A tyrosine sits on a loop of the small ribosomal subunit protein bS6 from an unclassified Akkermansia, beside strands that carry a mix of greasy, aromatic and charged side chains. This is the surface facing our binder, a 120-residue nanobody.

The target sequence: MAIIAPYLPARCVPFARHISNYNKTMRNYEALIVFNMKGTETTVEELINSVAATMKEEGADITATENVGRREFAYESHHLAAGQYVTYTFTADPSAIKTIRERLRLNPQIHLQYYKLIG

The starting nanobody: QVKLQQSGGGLVQPGGSLRLSCAASESDILILEGGWYRQAPGNQRELVATIDYHGTANYADSVKGRFTISRDNAKNTVYLQMNNLEPGDTAVYYCNLFVALPSMGLGDYWGQGTQVTVSS

A model of the two together, with the target as the first chain:
């Protein structure tokens, strides 16, 4: 029986896309990611690394990560809720930003993600 | 340096309304959390309302149903709409903005205060 692949969807041609995009479209970005640590056994380090892994899977080249610190939200009746602020400096194709944002939006421990183009 | 410009306030009769505004001087900051506090003579400063980055608001019990906090990210401004004002609402109102600066540094800034007086 002949196996026929009469057509490959665009998303099934990763090698050609990887080569043609990598050399021409990489831009410098910063991301501010704020983690909500309420009710989790996951450490900040594990969360930082998980986000980094997601970014790398989408083609980001992370050049710096800074754990900025922890700050309680100003709503005093819930003093147990605090945000962990982390910044990532990286290069990526601009199209990857949308995909990274969409993947990270599914993570309930991410309170906020903010991306800034540097150049 | 970010500066906060407060506006609104003044003298109003019981049952009246006022809208306070708090605008940041920098156009490219990100407001992570906004809040309104108040301090009456002889009292400690108390939290009135907060609004987070996503627009989720929280209120002190004494103002629930009468006050509404909101934000306009395009103007880097936070508002407090105060309805059905009572003499007990008389205080100096302060805004607080927790922001991310263009450098991604974090900053916590306070307005200079706005007097609200509710009396007949």
């Amino acid at each position: 029986m002949a196996i026929i692949a009469p057509y490959l969807p665009a998303r099934c041609v990763p090698f050609a896309r990887h080569i043609s995009n990598y050399n021409k479209t990489m831009r410098n970005y910063e991301a501010l990611i704020v983690f909500n640590m309420k009710g989790t056994e996951t450490t900040v380090e594990e969360l930082i690394n998980s986000v980094a892994a997601t970014m790398k899977e989408e083609g980001a080249d992370i050049t710096a990560t800074e754990n900025v610190g922890r700050r309680e939200f100003a709503y005093e009746s819930h003093h147990l809720a605090a945000g962990q602020y982390v910044t990532y400096t990286f290069t990526a194709d601009p199209s990857a930003i949308k995909t990274i944002r969409e993947r990270l939006r599914l993570n309930p421990q991410i309170h906020l993600q903010y991306y800034k183009l540097i150049g | 340096q970010v500066k906060l410009q407060q506006s609104g306030g003044g003298l109003v009769q019981p049952g009246g309304s006022l809208r306070l505004s708090c605008a940041a001087s920098e156009s490219d900051i990100l407001i992570l959390e906004g809040g309104w506090y108040r301090q009456a003579p002889g009292n400690q400063r108390e939290l009135v309302a907060t609004i987070d980055y996503h627009g989720t608001a929280n209120y002190a019990d004494s103002v629930k149903g009468r006050f509404t906090i909101s934000r306009d990210n395009a103007k880097n401004t936070v508002y407090l709409q105060m309805n059905n004002l009572e003499p007990g609402d008389t205080a100096v109102y302060y805004c607080n903005l927790f922001v991310a600066l263009p450098s991604m540094g974090l900053g916590d800034y306070w307005g200079q205060g706005t007097q609200v007086t509710v009396s007949s």

Positions are counted sequentially along each chain, without an antibody numbering scheme. All structures and outcomes here come from computational prediction, and none is measured.

The loop tyrosine is the target's Y75, and the binder's L47 and N58 rest against it. On the strands, binder F98 meets target R71 and Y85, while binder L106 meets V68 and Y85. The binder's E33 and D108 both form salt bridges with R71.

The first design changes L to W at position 106 and D to L at position 108, both in CDR3. Its predicted affinity for the target decreases, and the model cannot place it reliably. Tryptophan may crowd V68 and Y85, and leucine cannot pair with the charge of R71, so either mutation could be responsible.

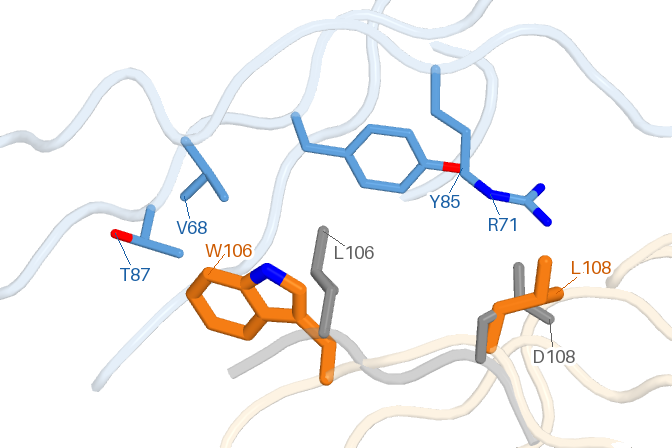
L to W at position 106 and D to L at position 108, overlaid on the earlier pose near target V68, R71 and Y85, with old side chains gray, new ones orange and target residues blue. These views use one predicted model apiece and draw its polar contacts as dashes; the text follows the consensus of the predictions, so the two can differ.

Consider T to V at position 50 with P to Y at position 102. Relative to the running best, still the starting design, predicted affinity is about level. Valine lies against target A74 and Y75, which threonine only grazed. Tyrosine trades a backbone hydrogen bond with target K116 for contact with I118. Elsewhere, binder D28 gains a salt bridge to K116 and binder M104 a backbone hydrogen bond to E30. Gains and losses may cancel, and neither mutation is kept.

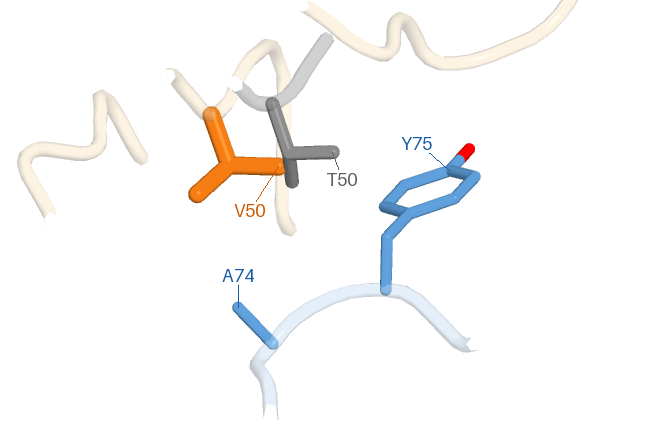
T to V at position 50, with target A74 and Y75.

Next, E to D at position 33 and N to Y at position 96 face the running best, and the predicted advantage goes to the variant. The shorter aspartate gives up the bridge to R71 and the contacts with target A74, merely brushing F73 and Y85. Tyrosine makes no lasting target contact, where asparagine grazed R71. Binder L32 now leans on Y85, so a small rearrangement may explain the gain. Both mutations carry forward.

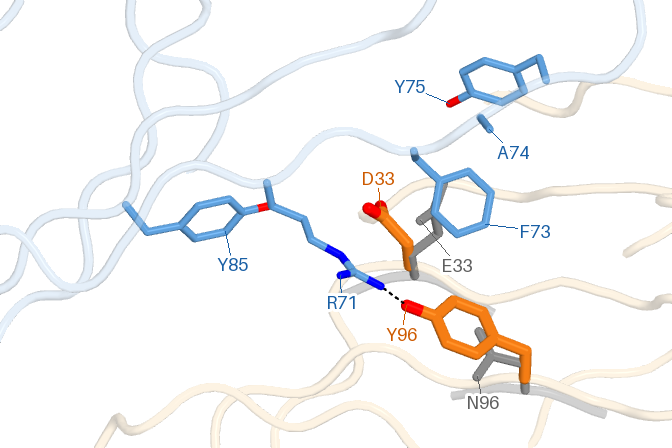
E to D at position 33 and N to Y at position 96, with target R71, F73, A74 and Y85.

With L to I at position 32 and L to P at position 106, the binder's predicted hold loosens sharply, and no dependable pose remains. Both leucines touched target Y85. Isoleucine branches closer to the backbone and proline constrains it, so either could spoil that fit.

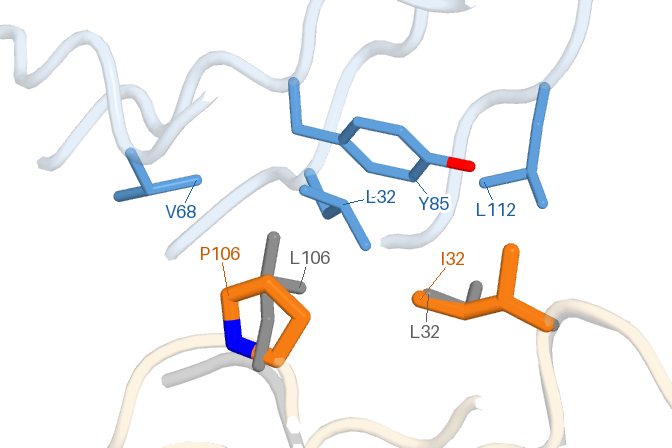
L to I at position 32 and L to P at position 106, overlaid on the earlier pose near target L32, V68 and Y85.

Here N to K at position 58 and F to L at position 98 are examined. Predicted binding is greatly diminished, and the placement becomes uncertain. Asparagine lay against target Y75, and phenylalanine against R71 and Y85. A flat ring can stack with arginine and tyrosine as leucine cannot, though the new lysine may also contribute.

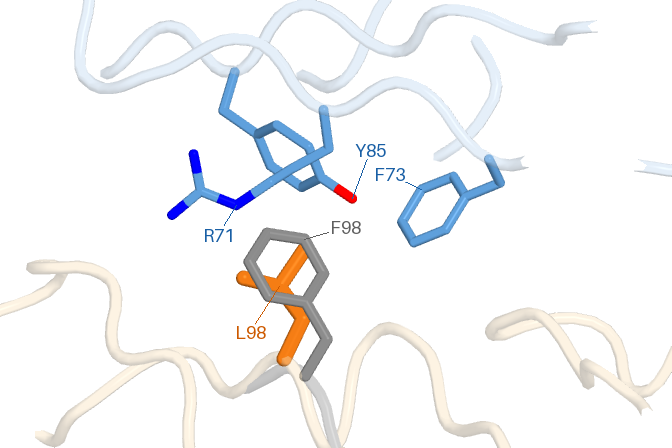
F to L at position 98, with target R71, F73 and Y85.

For predicted binding, F to M at position 98 with L to I at position 106 is strongly detrimental. The model finds no convincing arrangement. Both replacements stay hydrophobic, which suggests that shape matters somewhere in the patch around target V68, R71 and Y85.

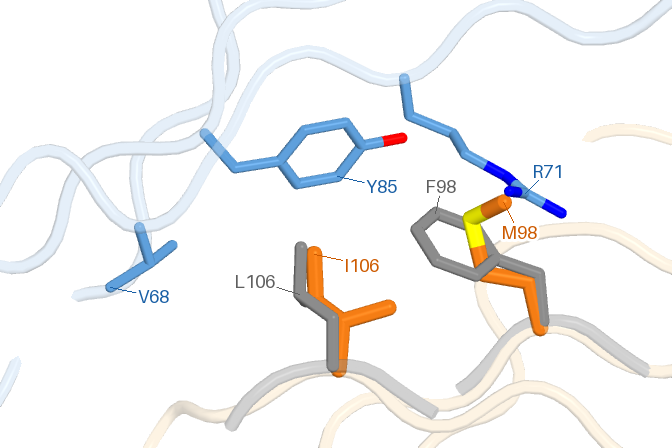
F to M at position 98 and L to I at position 106, overlaid on the earlier pose near target V68, R71 and Y85.

With T to S at position 50 and P to Y at position 102, the variant's predicted affinity falls steeply and its pose is unresolved. Serine lacks a methyl group of the threonine that now rests on target Y75, and the proline's backbone bonded to K116. The same tyrosine was tolerated earlier, so the serine or the changed background may account for the difference.

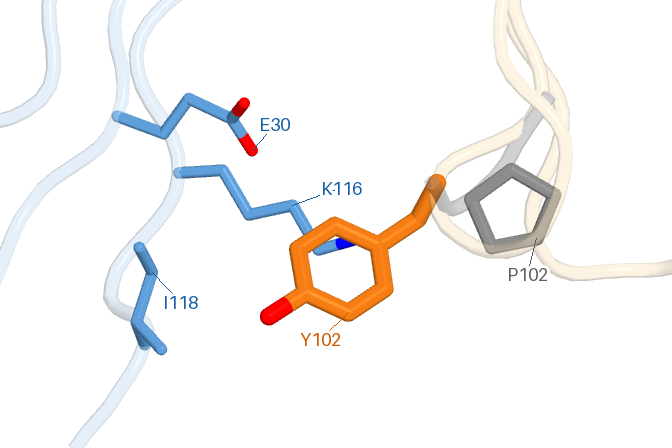
P to Y at position 102, overlaid on the earlier pose near target E30, K116 and I118.

Take L to I at position 32 with L to F at position 106. Predicted affinity is much lower than for the running best, with no trustworthy pose. Phenylalanine may fit poorly against target V68 and Y85, but this design shares its isoleucine with an earlier loss, so the two effects cannot be separated.

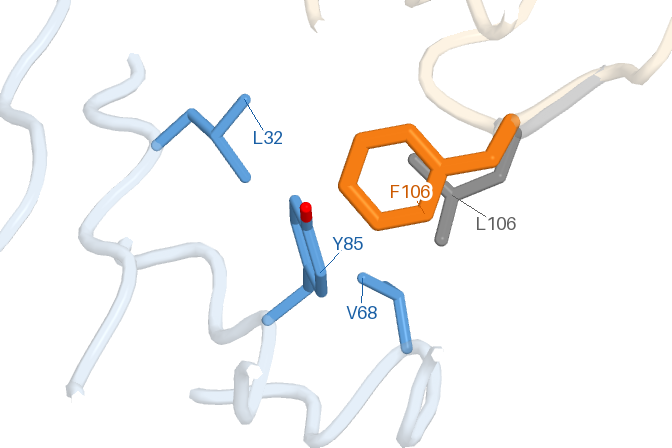
L to F at position 106, overlaid on the earlier pose near target L32, V68 and Y85.

Y to E at position 96 meets the running best, and the prediction favors the running best by a wide margin. The variant cannot be placed with confidence. Since the tyrosine had no persistent target contact, contacts do not explain this. Perhaps a charge here disturbs the nanobody's own packing.

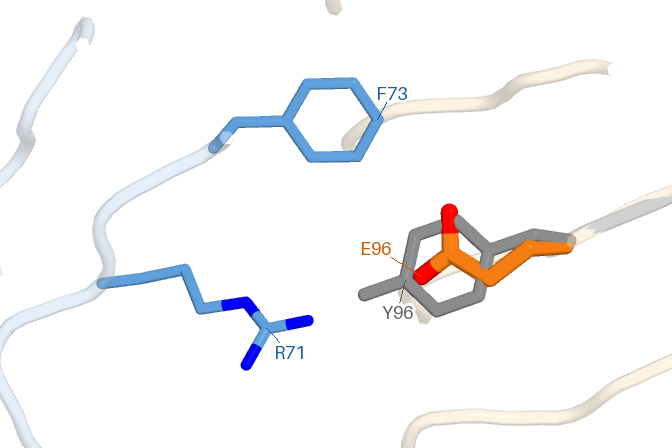
Y to E at position 96, overlaid on the earlier pose near target R71 and F73.

Given D to V at position 52 and F to V at position 98, the binder's hold is expected to weaken greatly, and the pose is again in doubt. Aspartate only skimmed target H111, whereas phenylalanine lay on R71 and Y85. Losing the ring is the likelier cause, although it is never tested alone.

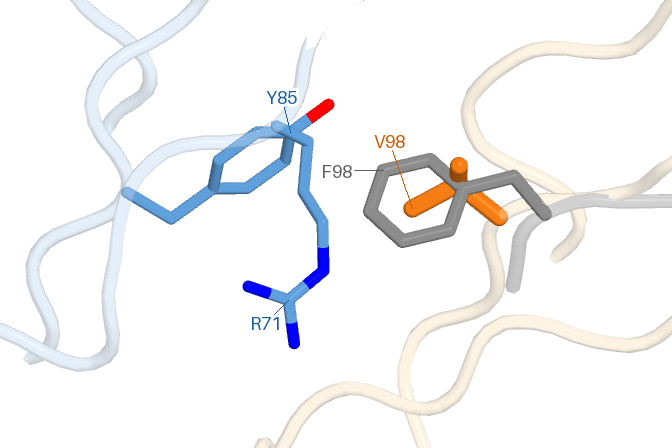
F to V at position 98, with target R71 and Y85.

Now P to V at position 102 is examined. Modelled binding is severely reduced, leaving no reliable pose. Proline's hydrogen bond to target K116 uses a backbone carbonyl, which valine also has, so the contact alone is no explanation. Valine may alter the loop's shape in a way tyrosine did not when it was tolerated.

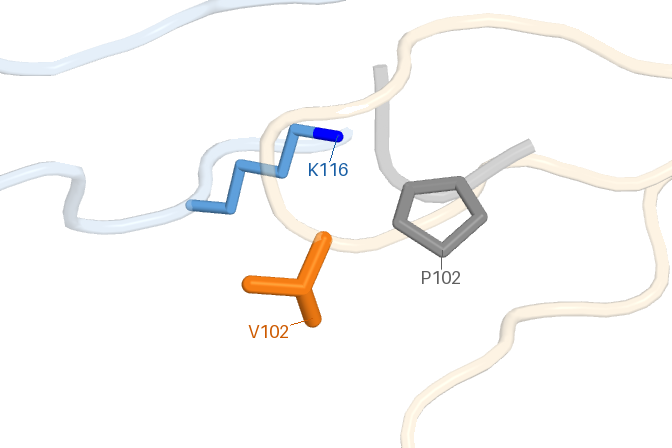
P to V at position 102, with target K116.

For predicted binding, T to I at position 50 with N to H at position 58 is beneficial. Histidine keeps asparagine's contact with target Y75, and its ring may suit the tyrosine better. Isoleucine does not steadily maintain threonine's contact with Y75 in this model. Neither can be credited alone, and both join the running best.

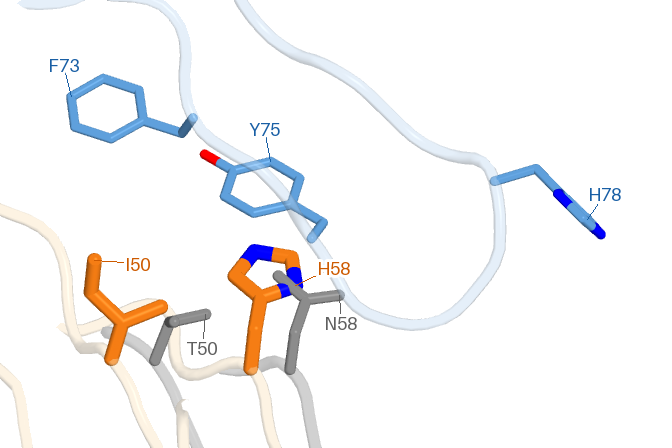
T to I at position 50 and N to H at position 58, with target F73, Y75 and H78.

With A to L at position 100, the variant's predicted affinity increases. Alanine scarcely reached target L32, while leucine settles against both L32 and Y114. Binder M104 loses its own contact with Y114, but the larger side chain seems to cover this hydrophobic patch more fully. The mutation is kept.

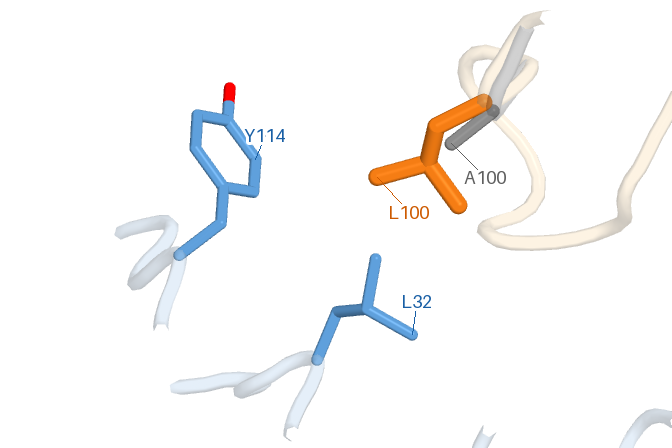
A to L at position 100, with target L32 and Y114.

Consider H to Y at position 54. Relative to the running best, predicted affinity is lowered. Tyrosine preserves the hydrogen bond to the backbone of target H111 and adds packing against that residue, so the contacts give no reason for the loss. Histidine stays.

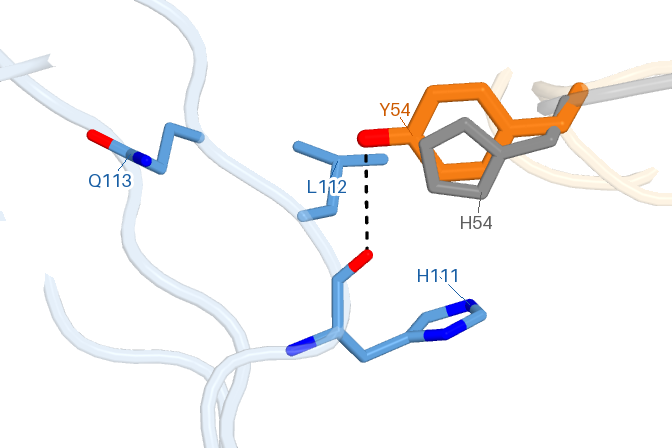
H to Y at position 54, with target H111, L112 and Q113.

L to W at position 100 and L to D at position 106 go up against the running best, which keeps a large predicted advantage. No credible pose emerges. Tryptophan may overfill the space at target L32 and Y114, and aspartate brings a charge to where leucine covered V68 and Y85.

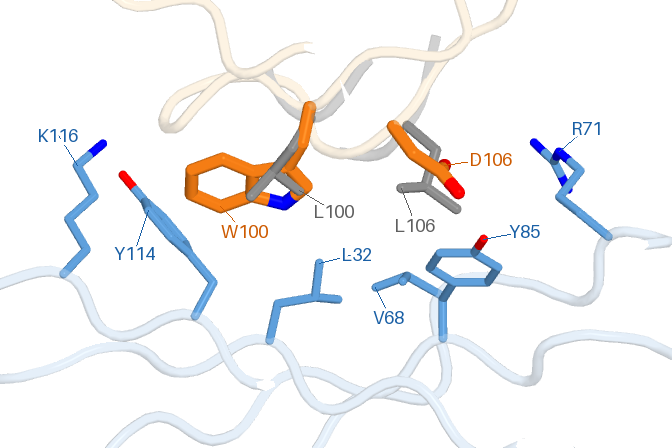
L to W at position 100 and L to D at position 106, overlaid on the earlier pose near target L32, V68, Y85 and Y114.

With D to N at position 52 and G to R at position 105, the binder's predicted hold tightens. Asparagine grazes target H111 as aspartate did, and neither glycine nor arginine contacts the target consistently. The contacts leave the gain unexplained, though both mutations make the binder more positive. Both are kept.

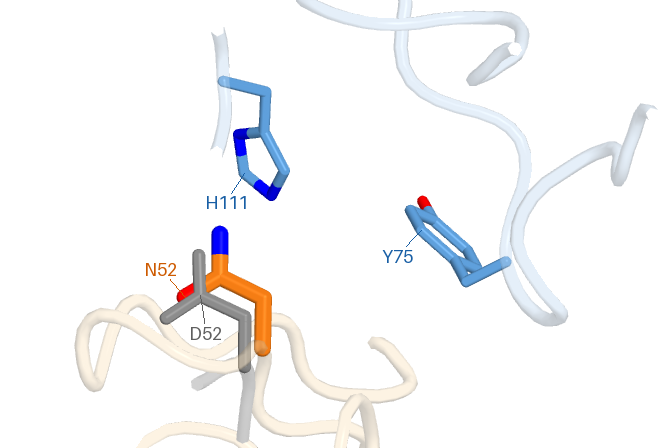
D to N at position 52, with target Y75 and H111.

That design is the best overall, with a confidently modelled interface and far better predicted binding than the start. It carries D33, I50, N52, H58, Y96, L100 and R105.

The final sequence: QVKLQQSGGGLVQPGGSLRLSCAASESDILILDGGWYRQAPGNQRELVAIINYHGTAHYADSVKGRFTISRDNAKNTVYLQMNNLEPGDTAVYYCYLFVLLPSMRLGDYWGQGTQVTVSS

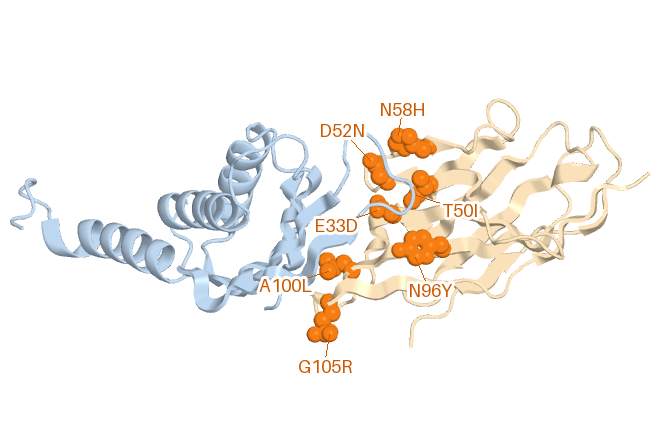
The final complex, with the target pale blue, the binder pale orange and side chains that differ from the start as orange spheres.

On this target, the predictions favor close hydrophobic and aromatic packing. Binder F98 lies on target R71 and Y85, with binder L32 and L106 also against Y85. Every design replacing one of these three fares worse, though always with a second mutation present. A leucine at position 100 suits target L32 and Y114, flanked by binder L30 and M104. Target Y75 takes the binder's L47, H58 and, in the final model, I50.

Among the remaining contacts, binder Y53 covers target L112, histidine is preferred over tyrosine at position 54 beside H111, and proline is the safest choice at 102 beside K116. The salt bridge from position 33 appears dispensable. The predictions argue against glutamate at 96 and valine at 102, and more tentatively against removing the ring at 98, using tryptophan at 100 or replacing leucine at 106.